The target is beta-phosphoglucomutase from Chitinophagaceae.

Target sequence: MTIKKMKPAAVIFDLDGTLIDNNAYHIEAWKVFHDKINRPFSAEEYKTVFNGKINRDIFNYIFQKELPDADIDRYTEEKESLYRQLYAPHIQMIPGLTQLLDALMQAAIPMAIATSGLPANIEFMFDHLPIRKYFEVIVDATQIKKGKPDPEIFLTAAALMHANPAFCIAFEDSVAGVMSAKNAGMKVVALTTTHAQDDFNDPDLVIKDYSNLSIERLLEMINK

Starting nanobody, numbered sequentially rather than by an antibody scheme: QVKLEESGGGLVQAGRSLRLSCAASEHLSSFALMGWFRQAPGKERESVAVINWEEDGTSYADSVKGRFTISRDNAKKTLYLQMNSLKPEDTAVYYCAAVYAGPYARLSWGQGTQVTVSS

Structure prediction before any mutation:
Amino acid sequence: MTIKKMKPAAVIFDLDGTLIDNNAYHIEAWKVFHDKINRPFSAEEYKTVFNGKINRDIFNYIFQKELPDADIDRYTEEKESLYRQLYAPHIQMIPGLTQLLDALMQAAIPMAIATSGLPANIEFMFDHLPIRKYFEVIVDATQIKKGKPDPEIFLTAAALMHANPAFCIAFEDSVAGVMSAKNAGMKVVALTTTHAQDDFNDPDLVIKDYSNLSIERLLEMINK
Amino acid sequence: QVKLEESGGGLVQAGRSLRLSCAASEHLSSFALMGWFRQAPGKERESVAVINWEEDGTSYADSVKGRFTISRDNAKKTLYLQMNSLKPEDTAVYYCAAVYAGPYARLSWGQGTQVTVSS
Repeated sequence: MTIKKMKPAAVIFDLDGTLIDNNAYHIEAWKVFHDKINRPFSAEEYKTVFNGKINRDIFNYIFQKELPDADIDRYTEEKESLYRQLYAPHIQMIPGLTQLLDALMQAAIPMAIATSGLPANIEFMFDHLPIRKYFEVIVDATQIKKGKPDPEIFLTAAALMHANPAFCIAFEDSVAGVMSAKNAGMKVVALTTTHAQDDFNDPDLVIKDYSNLSIERLLEMINK
Repeated sequence: QVKLEESGGGLVQAGRSLRLSCAASEHLSSFALMGWFRQAPGKERESVAVINWEEDGTSYADSVKGRFTISRDNAKKTLYLQMNSLKPEDTAVYYCAAVYAGPYARLSWGQGTQVTVSS
């Protein structure tokens, strides 16, 4: 009799810095935005304050007040349309991602996206990369009240997947996102696309990209 | 939408016990998942204990394993958290959360109950 390992109940991916290595282009779009409002900006501020956050939280931080929805919408379109323009000729998946997605699909492990991004950015990615078929559930910023590091977005994804968070694996690149998934009670794989390993608070695994990640490793994380 | 109401918080000395209750406005079989979460001052809300309705499985944060026990009473529509050997670092607002079963899964939170553990 062979001892059967439990599979993850779901695997949940962040988008920015996790499916696509795009944070440099977000940084450039934010730099342009800050120049227009004569506010200093740095890659370090992006990494510590903006990365993984929803735009409402970011703009309220930039302007030091709670902004009206109309202002949030206008600033969002200004910044995000520039991001899409800058990134479009460079968009590609992080190395090894397709192989992992194929392996998860063949193992009948359901997959979701949990992103602080907005529908227009999600559709931008899917228009350029043929990966929509892998994701059963997509949770975006419009479906939550509190952004990362609050666990809400990952709990919402798990609920829509009918999965107990304790048996879910989250993939994240941001400090806020790793905290969000851990706060939801999930196992977390952190990617070093944006941050160094030491920046994260207690991820279960740290990887550079997906090239050497096997399903067997994910099974070990859930069954330990 | 379900109403969740937490009770049983208060001020307690380290090493002592409290039991939190979460009364739901619906039968607990309506939910795929229920749990206790907490938010300490200056920190984010984090999972404490989760119970899966269909498989009766429980899980706990490492910081509370062996000290805290999640349980439920279906007849009373109530979720419990038994908190033993309390430490000052357990000081937080404790929230009950529930996620509906079925294709329209929605997350609901209670209003929270304060637990303060003095040294």

All structures and binding effects here are computed rather than measured, so they may be mistaken.

## Step 1: G102I and L107G

Both replacements fall in the nanobody's CDR3. Gly102 has no steady contact with the target, while Leu107 rests on the target's helical residues Glu152 and Leu155.

The variant is predicted to bind more weakly, so the starting design remains the parent. The complex has no reliable modelled pose, leaving its contacts unknown. Stripping away the leucine side chain probably costs hydrophobic contact, though isoleucine at 102 could also restrict the loop.

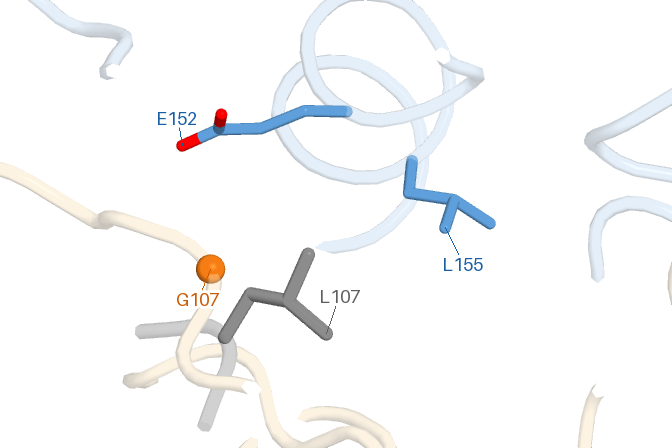
L107G near the target's Glu152 and Leu155, with the old side chain in gray, the new residue in orange and the target in blue. Dashes in these pictures mark polar contacts in a single prediction; some don't hold up in repeat predictions, and the text doesn't count them.

## Step 2: N52Q, V99Y and A105M

The binder's Asn52, in CDR2, grazes the target's Asn164. In CDR3, Val99 touches the target's Ala159 and Ala105 touches its Leu160.

Together, these replacements are expected to reduce affinity, and the parent stays. No dependable pose emerges. All three side chains grow, so crowding is possible, but the cause cannot be assigned to any one.

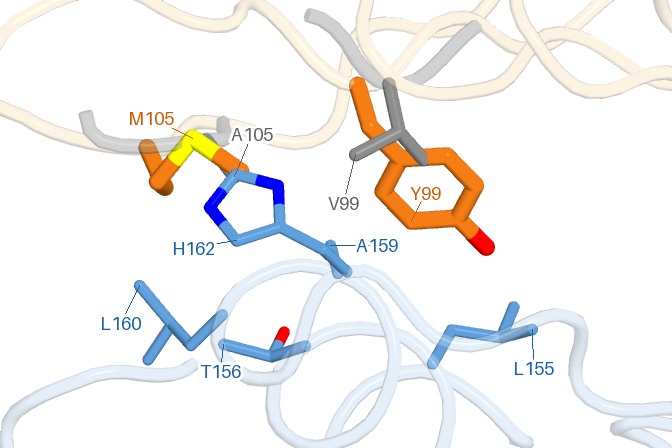
V99Y and A105M beside the target's Leu155, Ala159 and Leu160.

## Step 3: L33E, G102E and L107V

Leu33 in CDR1 lies against the target's Pro165. Gly102 has no regular partner, and Leu107 meets the target's Glu152 and Leu155.

This design is predicted to bind more weakly and is dropped. Its placement is uncertain. Glutamate is likely a poor match for proline's nonpolar ring, and valine may be too short to reach the helix as leucine does.

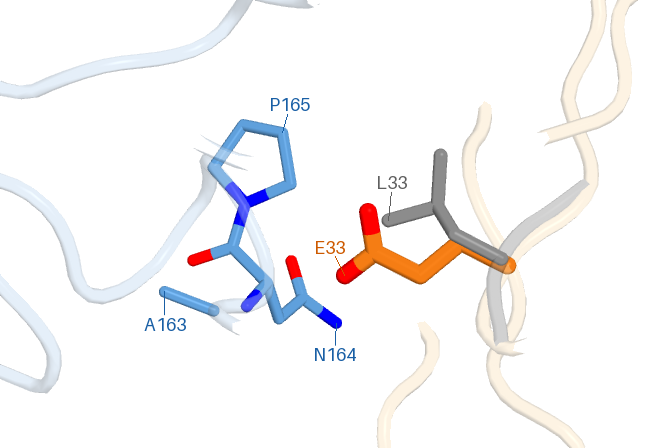
L33E near the target's Ala163, Asn164 and Pro165, with the variant overlaid on the parent's pose.

## Step 4: N52R, G57S and A105G

In CDR2, Asn52 brushes the target's Asn164 and Gly57 makes no lasting contact. The methyl group of the binder's Ala105 sits on the target's Leu160.

Affinity is expected to fall, leaving the parent unchanged. Without a trustworthy pose, the explanation is tentative: glycine removes a small hydrophobic contact and may loosen CDR3, while arginine brings bulk and charge to the edge of the interface.

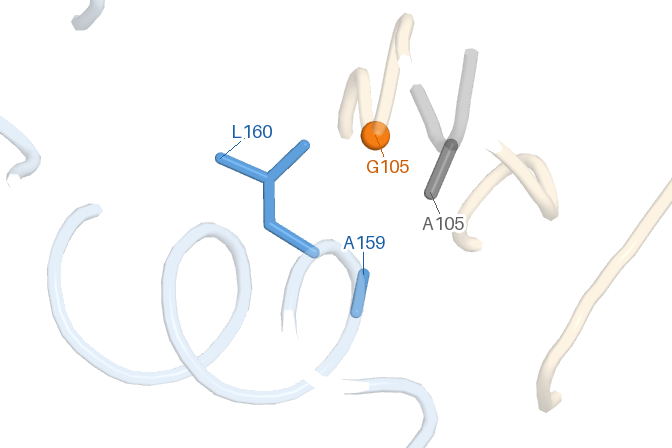
A105G next to the target's Ala159 and Leu160.

## Step 5: A32Y and V99F

Ala32 in CDR1 has no steady target contact, and Val99 in CDR3 touches the target's Ala159. Both become aromatic.

The variant is predicted to bind more tightly and becomes the parent. Tyr32 lies against the target's Ala159, His162 and Ala163, and hydrogen-bonds to the backbone of Ala158 and Ala163. Phe99 rests on the target's Leu155. Elsewhere, the binder's Arg45 gains contact with Pro151 and its Ala101 with His162, while its Phe37 loses Pro151 and its Leu107 loses Glu152.

Tyrosine seems well suited to the end of this target helix, where its ring can cover small side chains and its hydroxyl can reach exposed backbone. Phenylalanine offers leucine a broad nonpolar face. Either replacement, or both, could account for the gain.

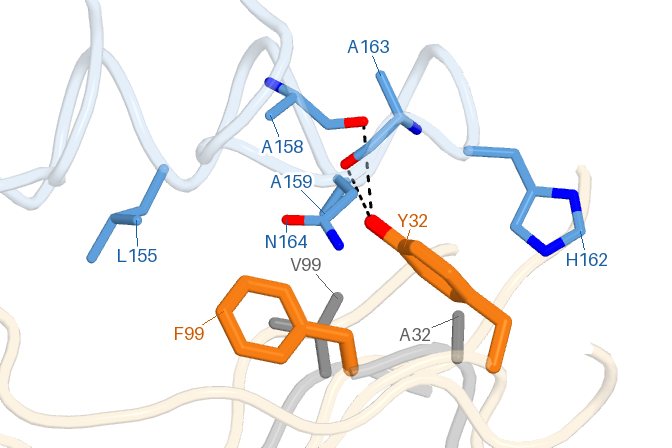
A32Y and V99F with the target's Leu155, Ala158, Ala159, His162 and Ala163.

## Step 6: L33Y and F99L

In the new parent, Leu33 contacts the target's loop at Asn164 and Pro165, and Phe99 contacts its Leu155.

The pair is expected to reduce affinity sharply, so neither is kept. The model finds no convincing pose. Tyrosine may be too bulky beside the loop, and leucine may cover the helix less fully than phenylalanine.

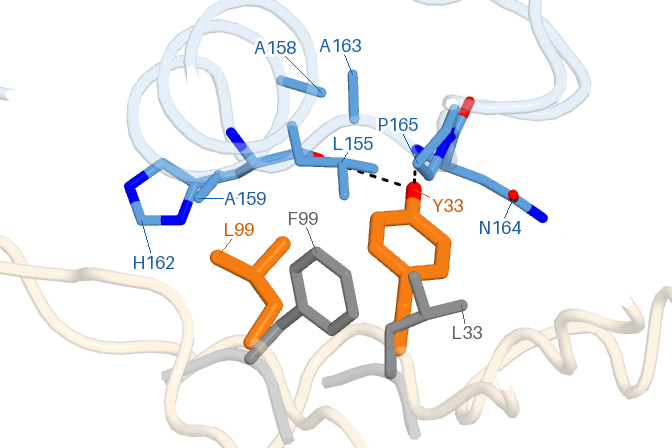
L33Y and F99L near the target's Leu155, Asn164 and Pro165.

## Step 7: N52K, S59D and A105L

Asn52 now has no steady contact. Ser59, also in CDR2, skims the target's Asn164, Ala166 and Phe167, and Ala105 touches its Leu160.

This combination is predicted to bind much more weakly and is discarded. No pose can be trusted here either. Designs with methionine, glycine and leucine at 105 have all lost ground, which may mean alanine fits best, but each also replaced Asn52.

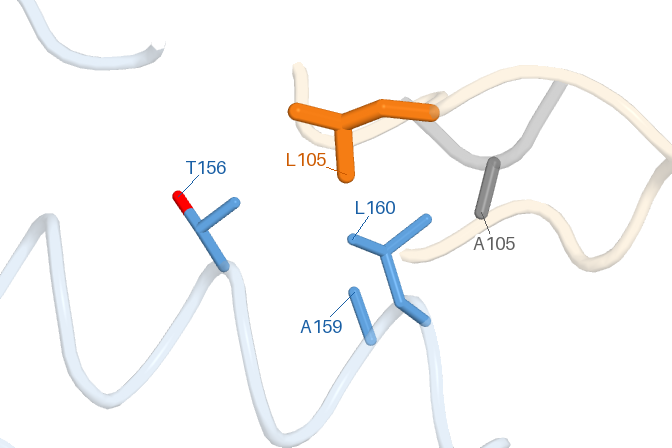
A105L beside the target's Thr156, Ala159 and Leu160.

## Step 8: Y32S and F99V

Tyr32 covers the target's Ala159, His162 and Ala163 and bonds to the nearby backbone, while Phe99 sits on its Leu155. The replacements put serine at 32 and restore the original valine at 99.

The result is predicted to bind more weakly, and the parent keeps both rings. The new contacts are unresolved. Serine has a hydroxyl, but probably lacks the reach and surface to stand in for tyrosine, and valine likewise offers less surface than phenylalanine.

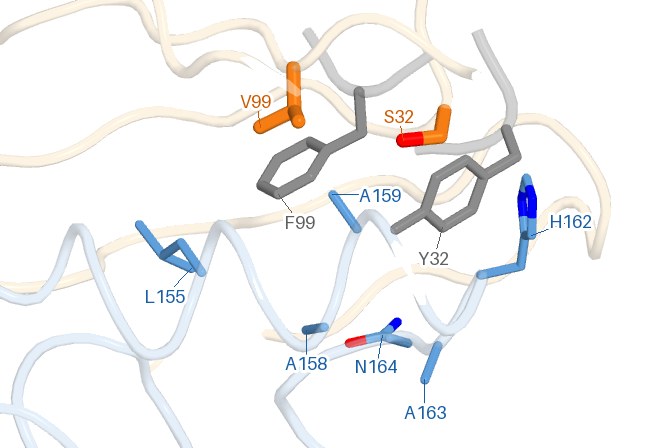
Y32S and F99V with the target's Leu155, Ala158, Ala159, His162 and Ala163.

## Step 9: A101V and L107R

Within CDR3, Ala101 touches the target's His162 and Leu107 touches its Leu155.

A large drop in affinity is expected, and the parent stands. The variant has no well-defined pose. Although the target's acidic Glu152 is nearby, arginine probably sits poorly against Leu155, and branched valine may crowd the histidine.

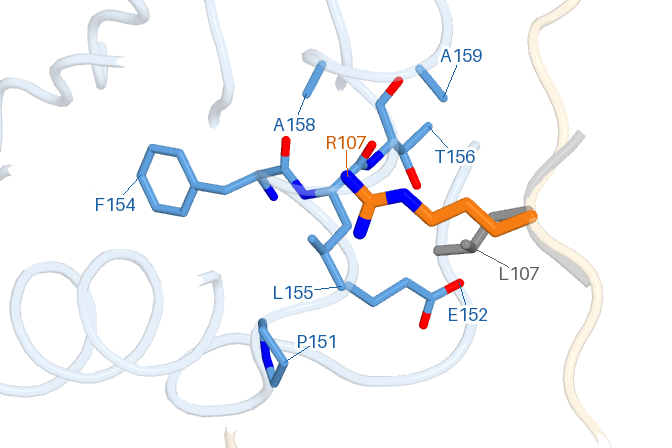
L107R near the target's Glu152, Leu155 and Ala159, with the variant superimposed on the parent's pose.

## Step 10: Y32H, F99L and Y100F

Tyr32 holds the target around Ala159, His162 and Ala163, and Phe99 meets its Leu155. The neighboring CDR3 residue, Tyr100, only brushes the target's Ala159.

These replacements are expected to reduce affinity greatly and are not carried forward. The pose is again uncertain. Histidine keeps a ring at 32 but may fall short of the backbone that tyrosine reaches. Leucine at 99, shared with step 6, is another suspect.

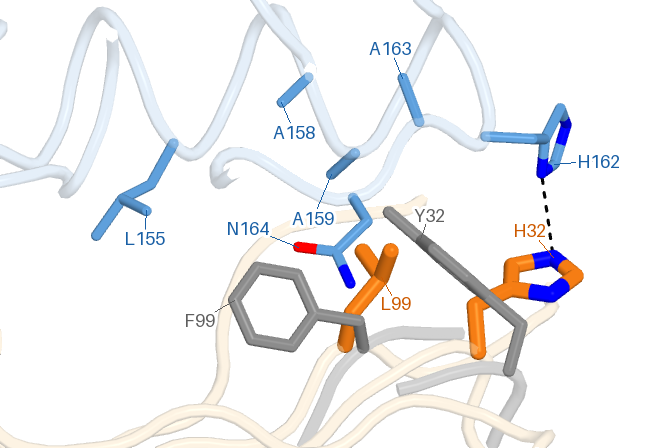
Y32H and F99L beside the target's Leu155, Ala159, His162 and Ala163.

## Step 11: S59R, F99E and A101G

Ser59 lightly touches the target's Asn164, Ala166 and Phe167. Phe99 rests on the target's Leu155, and Ala101 on its His162.

The design is predicted to bind far more weakly, so the parent is retained. No reliable arrangement is found. Placing a carboxylate against leucine would be costly, and glycine gives up the methyl group that met the histidine. Arginine's part is unclear.

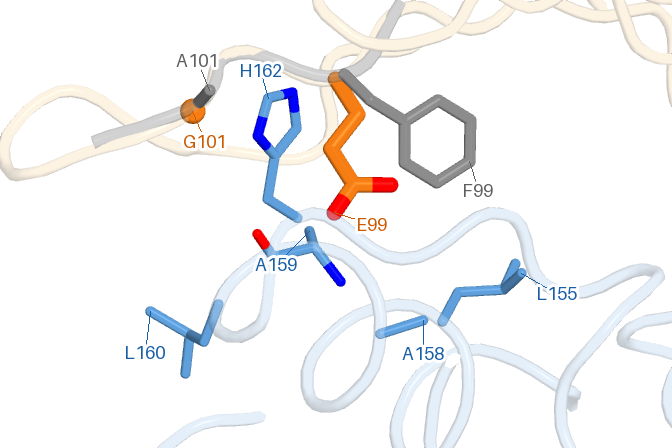
F99E and A101G near the target's Leu155 and His162, with the variant overlaid on the parent's pose.

## Step 12: Y32L and L33Y

These CDR1 neighbors trade residues. Tyr32 contacts the target's Ala159, His162 and Ala163, with backbone hydrogen bonds to Ala158 and Ala163. Leu33 contacts the target's Asn164 and Pro165.

The swap is expected to reduce affinity and is set aside. Leu32 touches only His162, and Tyr33 makes no steady contact. The binder's Arg45 loses Pro151 and its Ala101 loses His162. Its Leu107 regains Glu152, and its Glu44 moves away from the like-charged Asp150, but these changes apparently do not compensate. Leucine's side chain cannot hydrogen-bond, and tyrosine does not seem able to do the same job from one position along.

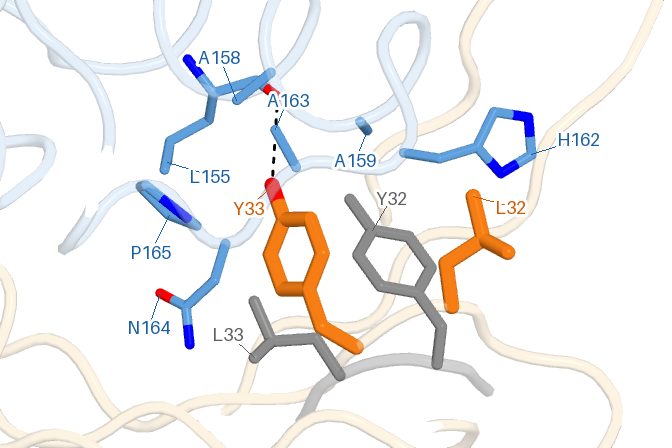
Y32L and L33Y with the target's Ala159, His162, Ala163, Asn164 and Pro165.

## Step 13: Y32M and F99I

Tyr32, on the target's Ala159, His162 and Ala163, and Phe99, on its Leu155, both give way to nonaromatic hydrophobic residues.

The variant is predicted to bind much more weakly, and the parent carries on. Its contacts cannot be established. Hydrophobicity alone appears insufficient: methionine lacks tyrosine's hydroxyl, and neither new residue has a flat ring.

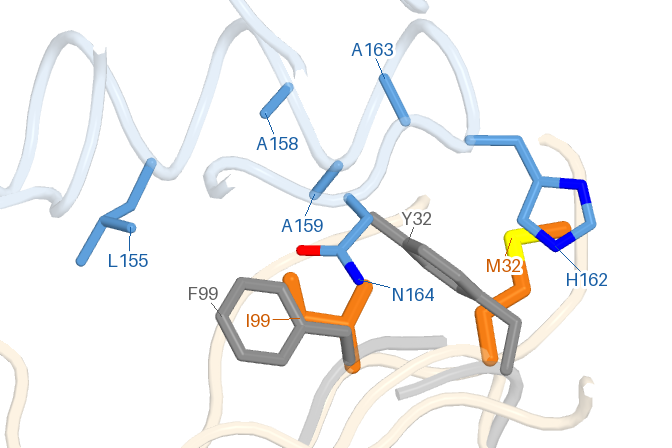
Y32M and F99I near the target's Leu155, Ala159, His162 and Ala163, with the variant superimposed on the parent's pose.

## Step 14: W53P, G57E and R106Q

Trp53 and Gly57 lie in CDR2, and Arg106 in CDR3. None has a steady contact with the target.

The trio is expected to enhance affinity, and all three pass into the new parent. Glu57 grazes the target's Asn164 and Phe167, while Pro53 and Gln106 stay clear. The binder's Tyr32 loses its hydrogen bond to the target's Ala158 backbone. These contacts do little to explain the gain, though proline might stiffen CDR2 in a useful shape.

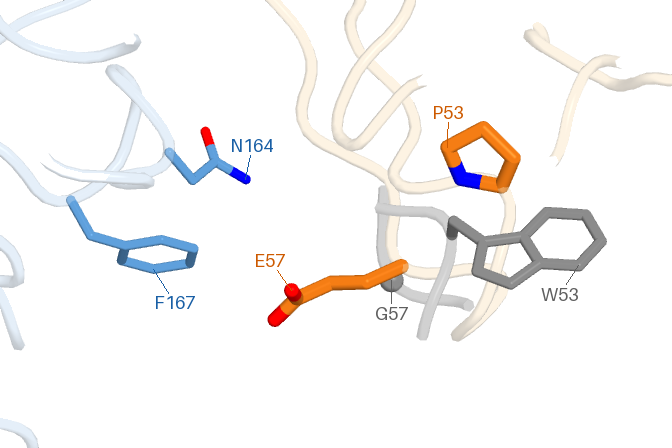
G57E and W53P with the target's Asn164 and Phe167.

## Step 15: F31T and L107I

Phe31 in CDR1 has no regular target contact, and Leu107 in CDR3 touches the target's Leu155.

This design is predicted to bind much more tightly and takes over as the parent. Ile107 reaches both Leu155 and Ala159, one turn apart on the target helix, while Thr31 makes no steady contact. The binder's Glu57 settles onto the target's Phe167, and its Tyr32 loses a hydrogen bond to the Ala159 backbone.

Isoleucine's shape may suit this nonpolar stretch better than leucine's, with reach that valine lacks. An indirect effect of Thr31 on CDR1 could also contribute.

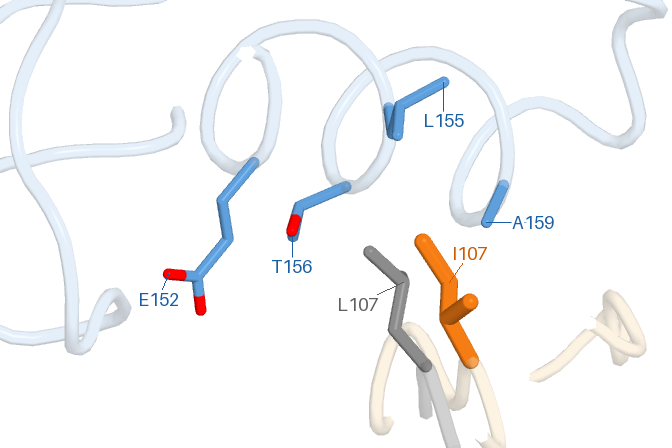
L107I beside the target's Glu152, Leu155, Thr156 and Ala159.

## Step 16: Y32E and P103T

Tyr32 still covers the target's Ala159, His162 and Ala163 and hydrogen-bonds to the Ala163 backbone. Pro103 in CDR3 has no steady partner.

Affinity is expected to fall steeply, so the parent stays. Glu32 touches and hydrogen-bonds to the target's His162 but loses both alanines, and Thr103 makes no lasting contact. A bond to histidine seems a poor trade for the ring's broad coverage, although removing proline may also loosen CDR3.

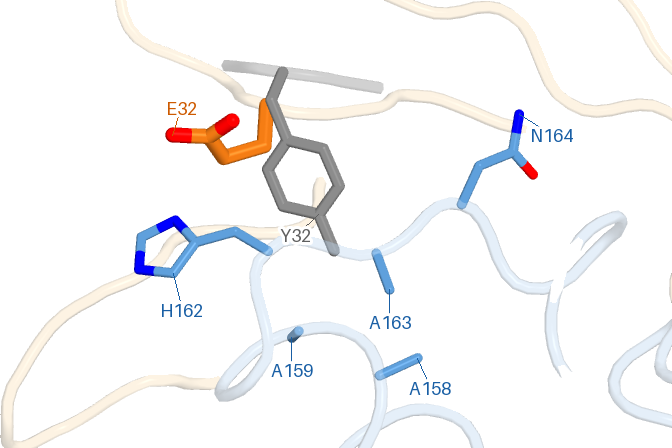
Y32E near the target's Ala159, His162 and Ala163.

## Step 17: L33Y, V50I and I107Q

Leu33 lies on the target's Asn164 and Pro165, and Val50 in CDR2 skims its Asn164 and Ala166. Ile107 contacts the target's Leu155 and Ala159.

The variant is predicted to bind far more weakly and is dropped. It has no dependable pose. Glutamine would put a polar amide on a nonpolar patch, and tyrosine at 33 has accompanied a predicted loss each time it appears.

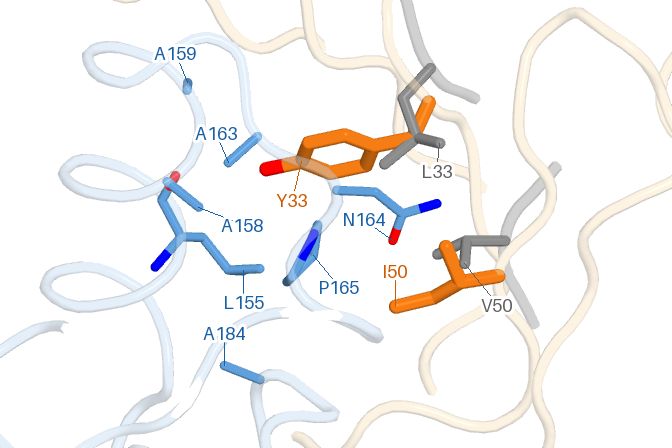
L33Y and V50I near the target's Ala163, Asn164 and Pro165.

## What the target wants

The best design is the parent from step 15, carrying F31T, A32Y, W53P, G57E, V99F, R106Q and L107I. It is predicted to bind much more tightly than the starting nanobody, with a confidently modelled interface.

Final sequence: QVKLEESGGGLVQAGRSLRLSCAASEHLSSTYLMGWFRQAPGKERESVAVINPEEDETSYADSVKGRFTISRDNAKKTLYLQMNSLKPEDTAVYYCAAFYAGPYAQISWGQGTQVTVSS

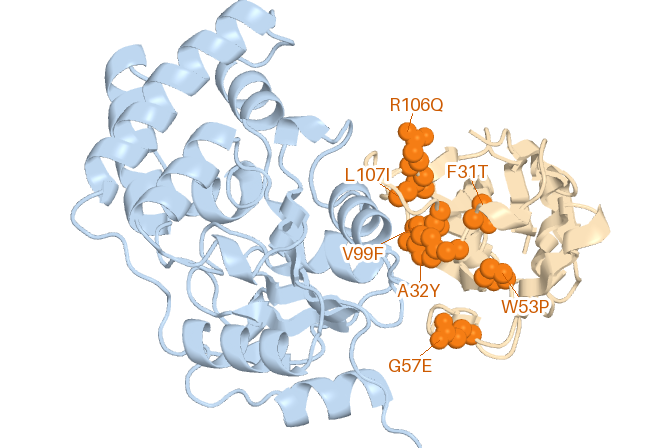
The final complex, with the target in pale blue, the binder in pale orange and side chains that differ from the start as orange spheres.

The predictions favor hydrophobic coverage of the target's Leu155. The binder surrounds it with Phe99, Ile107 and the framework residues Phe37 and Trp109. Phe99 also reaches the target's Pro165, and Ile107 its Ala159. At the helix end, tyrosine is favored at binder position 32, combining a ring against Ala159, His162 and Ala163 with a hydrogen bond to the Ala163 backbone.

Around this core, the favored binder residues are Leu33 against the target's Asn164 and Pro165, small Ala101 against His162, and Glu57 against Phe167. The framework adds a salt bridge from Arg45 to the target's Asp150 and a backbone hydrogen bond from Ser47 to its Asn183. Neither residue was varied, so their importance is inferred from the structure alone.

The predictions argue against losing the rings at 32 and 99, putting tyrosine or glutamate at 33, placing a short, polar or charged residue at 107, or resizing the alanines at 101 and 105. Because every step combined replacements, these preferences are patterns across designs rather than isolated effects.